Editing a minibinder for a calcineurin-like phosphoesterase

How can a small helical protein fit a surface where oily side chains lie among lysines, arginines and acids? Covering nonpolar groups is favorable, but taking water away from an unpaired charge is costly. This site on the calcineurin-like phosphoesterase domain-containing protein of Anaeromyxobacter diazotrophicus poses that problem. All structures and binding outcomes here are computer predictions, not measurements.

Target sequence: MRGVVRIGLVSDSWGDTPLLARALAALDQAGAERTFFLGGCWADVDAALAPPLAPPGAARIRARLVRVASRSCPERASAGAPGKVIELIGGALGYLVSDKADLTRDEIESATFLLHGGAGEAGLVRIGPRFFVTPGRLAPPQGAPGAGSWALLEVDGPRVGLVVHGADGAERTRLAEQLPPGAQVKIQ

Starting binder: QSELEELDELFEEAREIGEDNDIVDLQKEILEDFLKKNGKTASTKKQDAVLRFFIDFMKDYIEAKKKQ

A model of the two together, with the target as the first chain:
Amino acid sequence: MRGVVRIGLVSDSWGDTPLLARALAALDQAGAERTFFLGGCWADVDAALAPPLAPPGAARIRARLVRVASRSCPERASAGAPGKVIELIGGALGYLVSDKADLTRDEIESATFLLHGGAGEAGLVRIGPRFFVTPGRLAPPQGAPGAGSWALLEVDGPRVGLVVHGADGAERTRLAEQLPPGAQVKIQ
Amino acid sequence: QSELEELDELFEEAREIGEDNDIVDLQKEILEDFLKKNGKTASTKKQDAVLRFFIDFMKDYIEAKKKQ
């Protein structure tokens, strides 16, 4: 019996490293087997997982973390930080980008999950055989206090869900879709 | 319906900026396929969410291309 696959999603902390630490901890406590940082600057993650901000389980959180760098961040140019990563999510092919403009035709045609940052609102949008998924920005650079979000992507058999949390940690909404037939390979 | 008109304008703008319109053509193909398979009404909540997604995608794409 395959259990629920849980993937944490967070994007763009804009220097609010205490909020990022809380989001990462909450996603870990929710059972995320991996968490994707979908852009922003990698230095924020380092600060969030180091003293004095480090949450309980920081080493586990870091070990399960996958990061992509946004076009606007110096790590992308100078440190070789990837702007795009490929992952299997519940046995289905996923592409992680910070910027949607980094996606190519072949990637959009071949992937089941297209996960991206840089969006004002969280979303789970199924278009044909694929999903565009975003947690929204954690800390919008010029937005109202508390406007940000993070999310937990859940894959449970053919069901795909996105649980969206506000900056206060409270669940704001749940979005649900169905996987297309044949999207999962090596899960069952 | 006005979202479809906005999208047509965005697709045209994207083609004028880009040297390679492969992604613009794909996004238009995907949108057209979605509308064909998911009904004729532009006012459903699901259709509206998809149309807003495409609008945001094309705006982000145009912005990124203007800066390259």
């Amino acid at each position: 019996m395959r259990g629920v696959v849980r993937i944490g999603l967070v994007s763009d902390s804009w220097g609010d490293t205490p909020l990022l630490a809380r989001a990462l901890a909450a996603l870990d406590q929710a059972g995320a087997e991996r968490t994707f940082f979908l852009g922003g600057c990698w230095a924020d993650v380092d600060a969030a997982l180091a003293p004095p901000l480090a949450p309980p389980g920081a080493a586990r959180i870091r070990a399960r973390l996958v990061r992509v760098a946004s076009r606007s961040c110096p790590e992308r140019a100078s440190a070789g930080a990837p702007g795009k990563v490929i992952e299997l999510i519940g046995g289905a092919l996923g592409y992680l980008v910070s910027d949607k403009a980094d996606l190519t035709r072949d990637e959009i045609e071949s992937a089941t999950f297209l996960l991206h940052g840089g969006a004002g609102e969280a979303g789970l949008v199924r278009i044909g055989p694929r999903f565009f998924v975003t947690p929204g920005r954690l800390a919008p650079p010029q937005g109202a206090p508390g406007a940000g979000s993070w999310a937990l992507l859940e894959v449970d058999g053919p069901r795909v869900g996105l649980v969206v949390h506000g900056a206060d940690g409270a669940e704001r909404t749940r979005l649900a879709e169905q996987l297309p037939p044949g999207a999962q390979v090596k899960i069952q | 319906q006005s979202e479809l008109e906005e999208l047509d304008e965005l697709f045209e703008e994207a083609r004028e900026i880009g040297e390679d319109n492969d992604i613009v053509d794909l996004q238009k193909e995907i949108l057209e396929d979605f509308l064909k398979k998911n009904g004729k009404t532009a006012s459903t909540k699901k259709q509206d969410a998809v149309l807003r997604f495409f609008i945001d995608f094309m705006k982000d794409y145009i912005e990124a291309k203007k800066k390259q």

The binder has 68 residues, and every residue with a higher number belongs to the target. Each trial edits the parent sequence, meaning the best design so far.

Trial 1 is Leu26Trp/Phe53Glu. Leu26, in the binder's second helix, rests against target Arg105, Ile108 and Glu109, while Phe53, in the third, meets Ile127 and Phe132. Would the pair change predicted binding?

Result: Yes, it is far weaker, and no reliable placement emerges. Crowding by tryptophan or a charge on a nonpolar patch could be responsible, but the two cannot be separated.

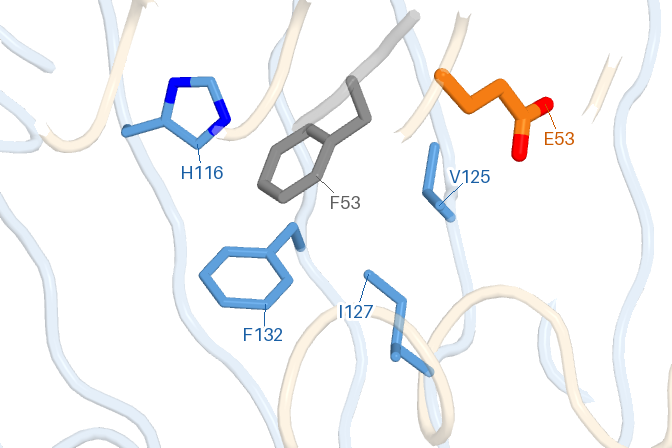
Phe53Glu, laid onto the earlier design's pose, beside target His116, Val125, Ile127 and Phe132, with the old side chain gray, the new orange and target residues blue. In every panel, a dashed line is a polar contact in that particular model; the discussion ignores those that don't recur across predictions.

Trial 2 is Asp60Ser. In the third helix, Asp60 lies against target Lys100 and forms a salt bridge with it. Does the variant retain less affinity than the parent sequence?

Result: Yes, far less is predicted, and its placement is uncertain. Short, neutral serine probably cannot replace the charge pairing.

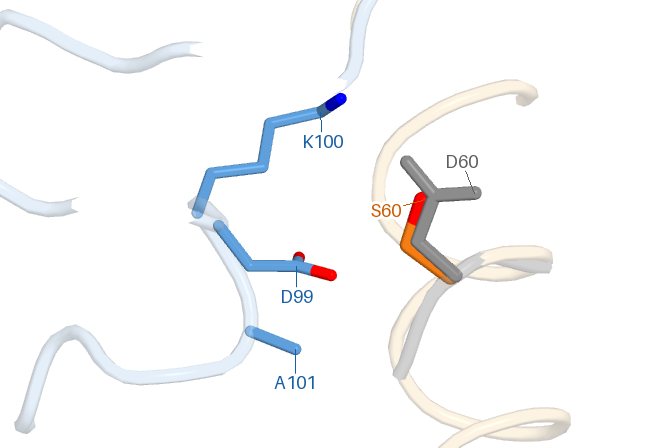
Asp60Ser beside target Asp99, Lys100 and Ala101.

Trial 3 is Gln68Tyr. The binder's terminal glutamine only grazes target Arg71. How would this variant fare?

Result: Likely worse than the parent sequence, with no dependable bound structure. So faint an original contact does not explain the loss.

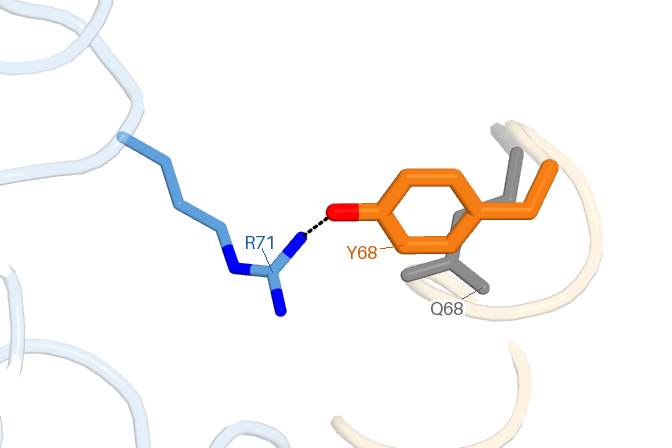
Gln68Tyr beside target Arg71.

Trial 4 is Gln27Met. From the second helix, Gln27 brushes target Ile108. Is the variant at least as good as the parent sequence?

Result: Yes, it is predicted to be far better, and the edit is kept. Methionine also touches Ile108 only lightly. A nonpolar neighbor may suit isoleucine, though the contacts do not account for so large a gain.

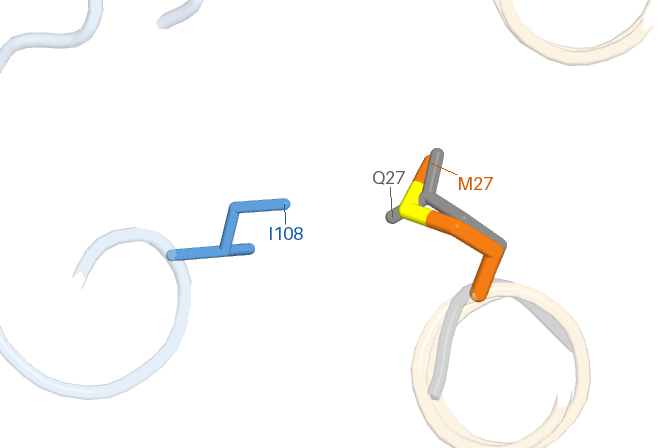
Gln27Met beside target Ile108.

Trial 5 is Phe34Tyr/Asn38Glu. Neither of these second-helix residues has a lasting target contact. Would the binder hold on any differently?

Result: Yes, more strongly in the model, and both edits carry forward. Tyr34 meets target Ile127, Glu38 hydrogen-bonds to the backbone of Gly128, and binder Asp22 regains a salt bridge to Arg105 seen in the starting design. The pair may extend the interface, although neither edit can be credited alone.

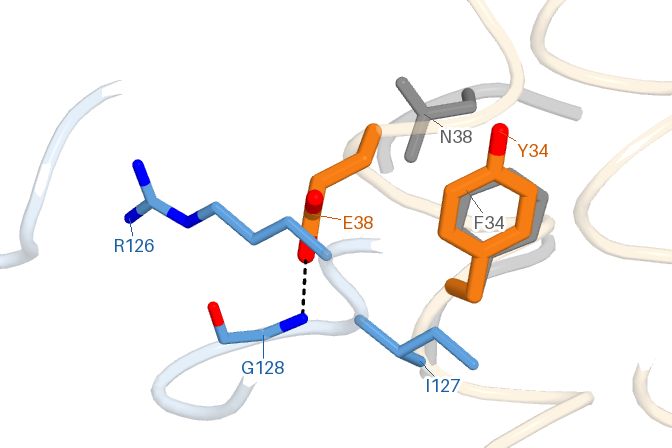
Phe34Tyr/Asn38Glu beside target Arg126, Ile127 and Gly128.

Trial 6 is Lys36Glu. This second-helix lysine makes no consistent contact with the target. Does the variant retain less affinity?

Result: No, predicted affinity is about the same, and the parent sequence stays. Glutamate finds no partner either, which probably explains why reversing the charge matters little.

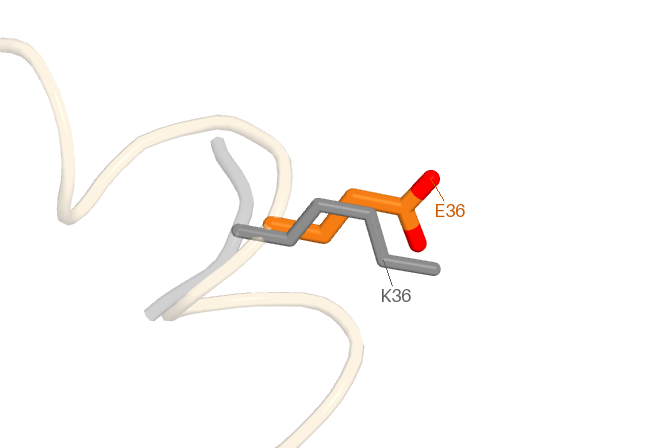
Lys36Glu, with no target residue near enough to draw.

Trial 7 is Phe57Gln. In the third helix, Phe57 sits against target Lys100 and Ile108. How would the binder fare with glutamine there?

Result: Likely far worse, and the model cannot place it reliably. A polar amide is presumably a poor substitute for a ring covering isoleucine and the hydrocarbon stem of lysine.

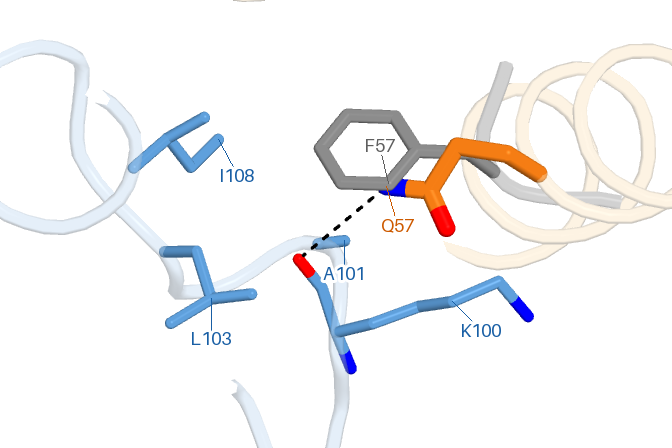
Phe57Gln beside target Lys100, Ala101, Leu103 and Ile108.

Trial 8 is Ala64Leu. Late in the third helix, Ala64 just reaches target Arg71 and Ala101. Does the variant clear the bar set by the parent sequence?

Result: Yes, it is predicted to surpass it and becomes the new parent sequence. Leu64 settles against Ala101, suggesting that its longer side chain adds useful nonpolar contact. Binder Asp60 meanwhile loses its packing against Lys100 and lies near the similarly charged Asp99.

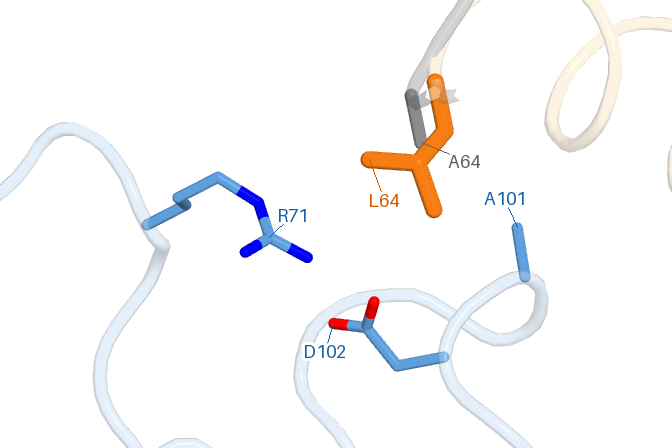
Ala64Leu beside target Arg71, Ala101 and Asp102.

Trial 9 is Phe53Tyr. Phe53 now nestles among target Lys100, Val125, Ile127 and Phe132. Would an added hydroxyl alter binding?

Result: Yes, computed binding is far weaker. Tyr53 touches and hydrogen-bonds to His116 and keeps Val125 and Phe132, but loses Lys100 and Ile127. Elsewhere, binder Tyr61 meets Ala101, and Asp60 is no longer close to Asp99. Accommodating the hydroxyl probably shifts the ring, at a cost the hydrogen bond does not repay.

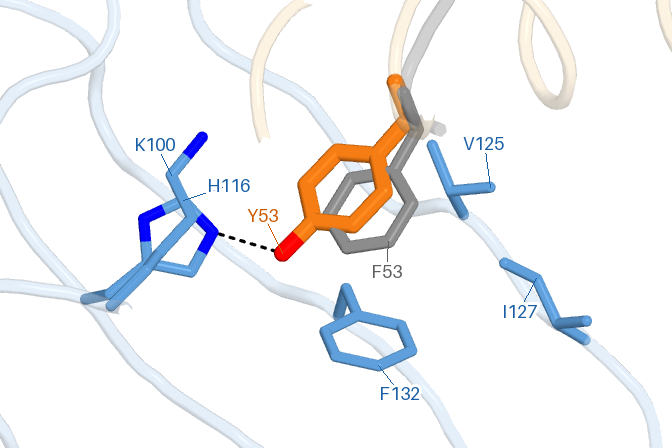
Phe53Tyr beside target Lys100, His116, Val125, Ile127 and Phe132.

Trial 10 is Phe57Ala. The Phe57 ring still spans target Lys100 and Ile108. Does the alanine variant retain less affinity?

Result: Yes, far less is expected. Ala57 touches Lys100 but no longer reaches Ile108. Together with the glutamine result, this suggests that the position needs a broad nonpolar surface.

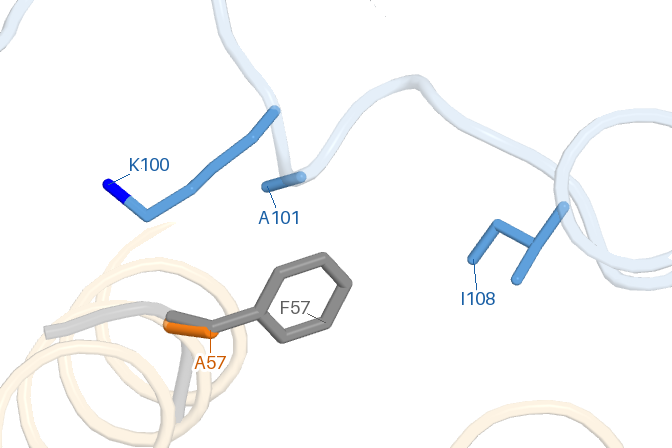
Phe57Ala beside target Lys100, Ala101 and Ile108.

Trial 11 is Phe54Leu/Asp56Ser. In the third helix, Phe54 leans on target Ile127 and Asp56 skims Lys100. How would a binder carrying both edits fare?

Result: Likely better, and both are kept. Leu54 preserves the Ile127 contact, and Ser56 hydrogen-bonds to Lys100. Binder Phe57 also reaches Ala101, while Glu29 comes near the like charge of Glu109. Smaller side chains may let the helix seat better, but their separate contributions are unknown.

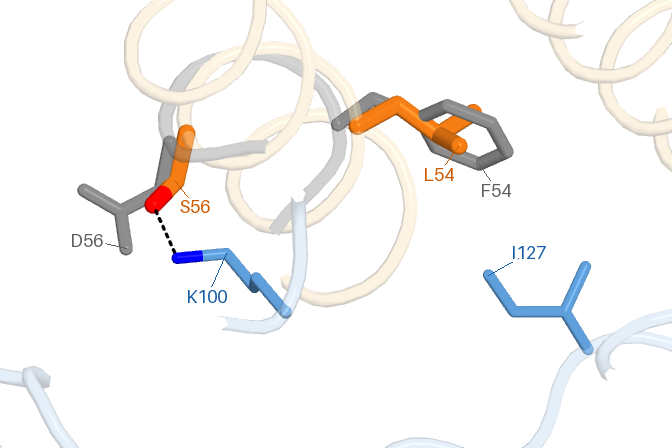
Phe54Leu/Asp56Ser beside target Lys100 and Ile127.

Trial 12 is Asp22Ala/Val24Pro. Early in the second helix, Asp22 lies against target Arg105 in a salt bridge, while Val24 has no regular target partner. Is the variant at least as good as the parent sequence?

Result: Yes, it roughly matches it in prediction, but is not adopted. Ala22 still touches Arg105, and Pro24 stays out of contact. Binder Ile30 gains Arg130 as Phe57 loses Ala101. The salt bridge seems dispensable, unless other changes offset its loss.

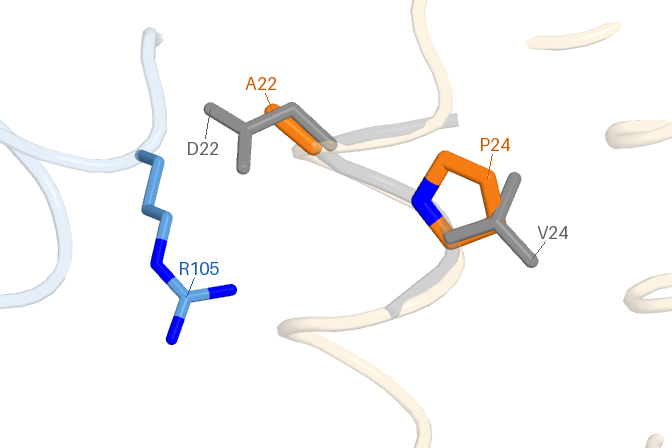
Asp22Ala/Val24Pro with target Arg105.

Trial 13 is Arg15Tyr/Asp22Ala. Arg15, in the first helix, has no persistent target contact, and Asp22 pairs with Arg105. Would binding differ?

Result: No, modelled binding is essentially unchanged, so the parent sequence stays. Tyr15 finds no partner. Ala22 touches Arg105 and hydrogen-bonds to it through the binder's backbone, and binder Ile23 also meets that arginine. These contacts may stand in for the charge pair.

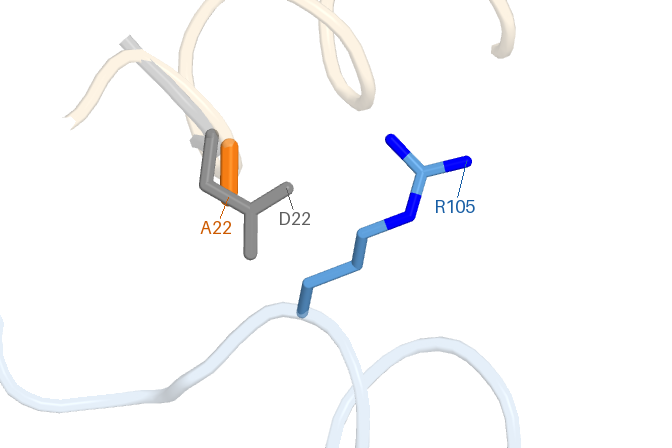
Asp22Ala beside target Arg105.

Trial 14 is Asp22Asn/Tyr34His. Asp22 has its salt bridge to target Arg105, and Tyr34 rests on Ile127. Does the variant retain less affinity?

Result: No, about the same is predicted, and the edits are left behind. Asn22 contacts Arg105 and makes a backbone hydrogen bond to it, while His34 scarcely reaches Ile127. Binder Glu38 loses its bond to Gly128, Ile30 gains Arg130, and Lys46 bonds to the backbone of Arg126, close to that residue's positive charge. Gains and losses may cancel.

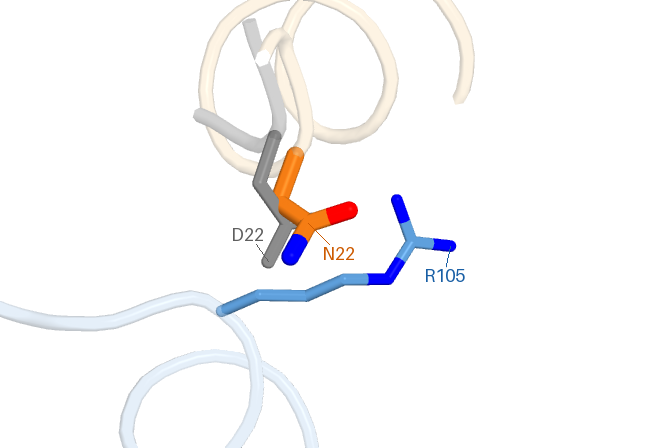
Asp22Asn beside target Arg105.

Trial 15 is Leu26Phe/Phe57Tyr. Leu26 contacts target Arg105, Ile108 and Glu109, and Phe57 covers Lys100, Ala101 and Ile108. How would this pair fare?

Result: Likely on par with the parent sequence, which is retained. Phe26 keeps leucine's partners, and Tyr57 keeps Lys100 and Ala101 but loses Ile108. Binder Ile23 shifts from Thr104 to Arg105, and Glu29 is no longer near Glu109. Preserving a ring at position 57 may be why tyrosine is tolerated, at least in this pairing.

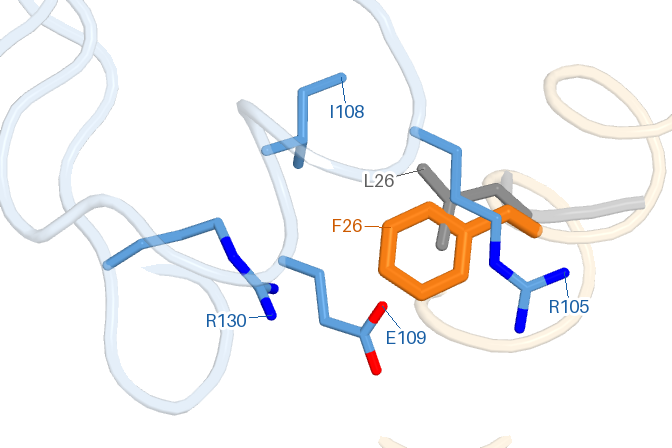
Leu26Phe beside target Arg105, Ile108, Glu109 and Arg130.

The best design comes from trial 11. It carries Gln27Met/Phe34Tyr/Asn38Glu/Phe54Leu/Asp56Ser/Ala64Leu, has a confidently modelled interface, and is predicted to bind far better than the start.

Final binder: QSELEELDELFEEAREIGEDNDIVDLMKEILEDYLKKEGKTASTKKQDAVLRFLISFMKDYIELKKKQ

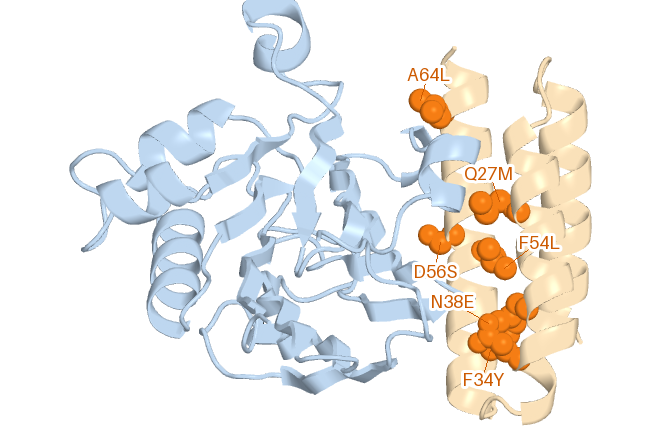
The final complex, with the target pale blue, the binder pale orange and side chains that differ from the start as orange spheres.

The predictions favor a nonpolar core on the binder's second and third helices. They prefer phenylalanine at 53 against target Val125, Ile127 and Phe132, an aromatic ring at 57 over Lys100, and aspartate at 60 to pair with that lysine. Methionine at 27 near Ile108 and leucine at 64 on Ala101 each help as single edits, whereas Tyr34 with Glu38, and Leu54 with Ser56, are supported only as pairs. Position 22 appears not to need a charge, and position 36 accepts either sign.

The predictions argue against adding polarity at 53, removing the ring at 57, trading the acid at 60 for serine, or ending the chain with tyrosine. Tryptophan at 26 remains in doubt because it is never tried alone.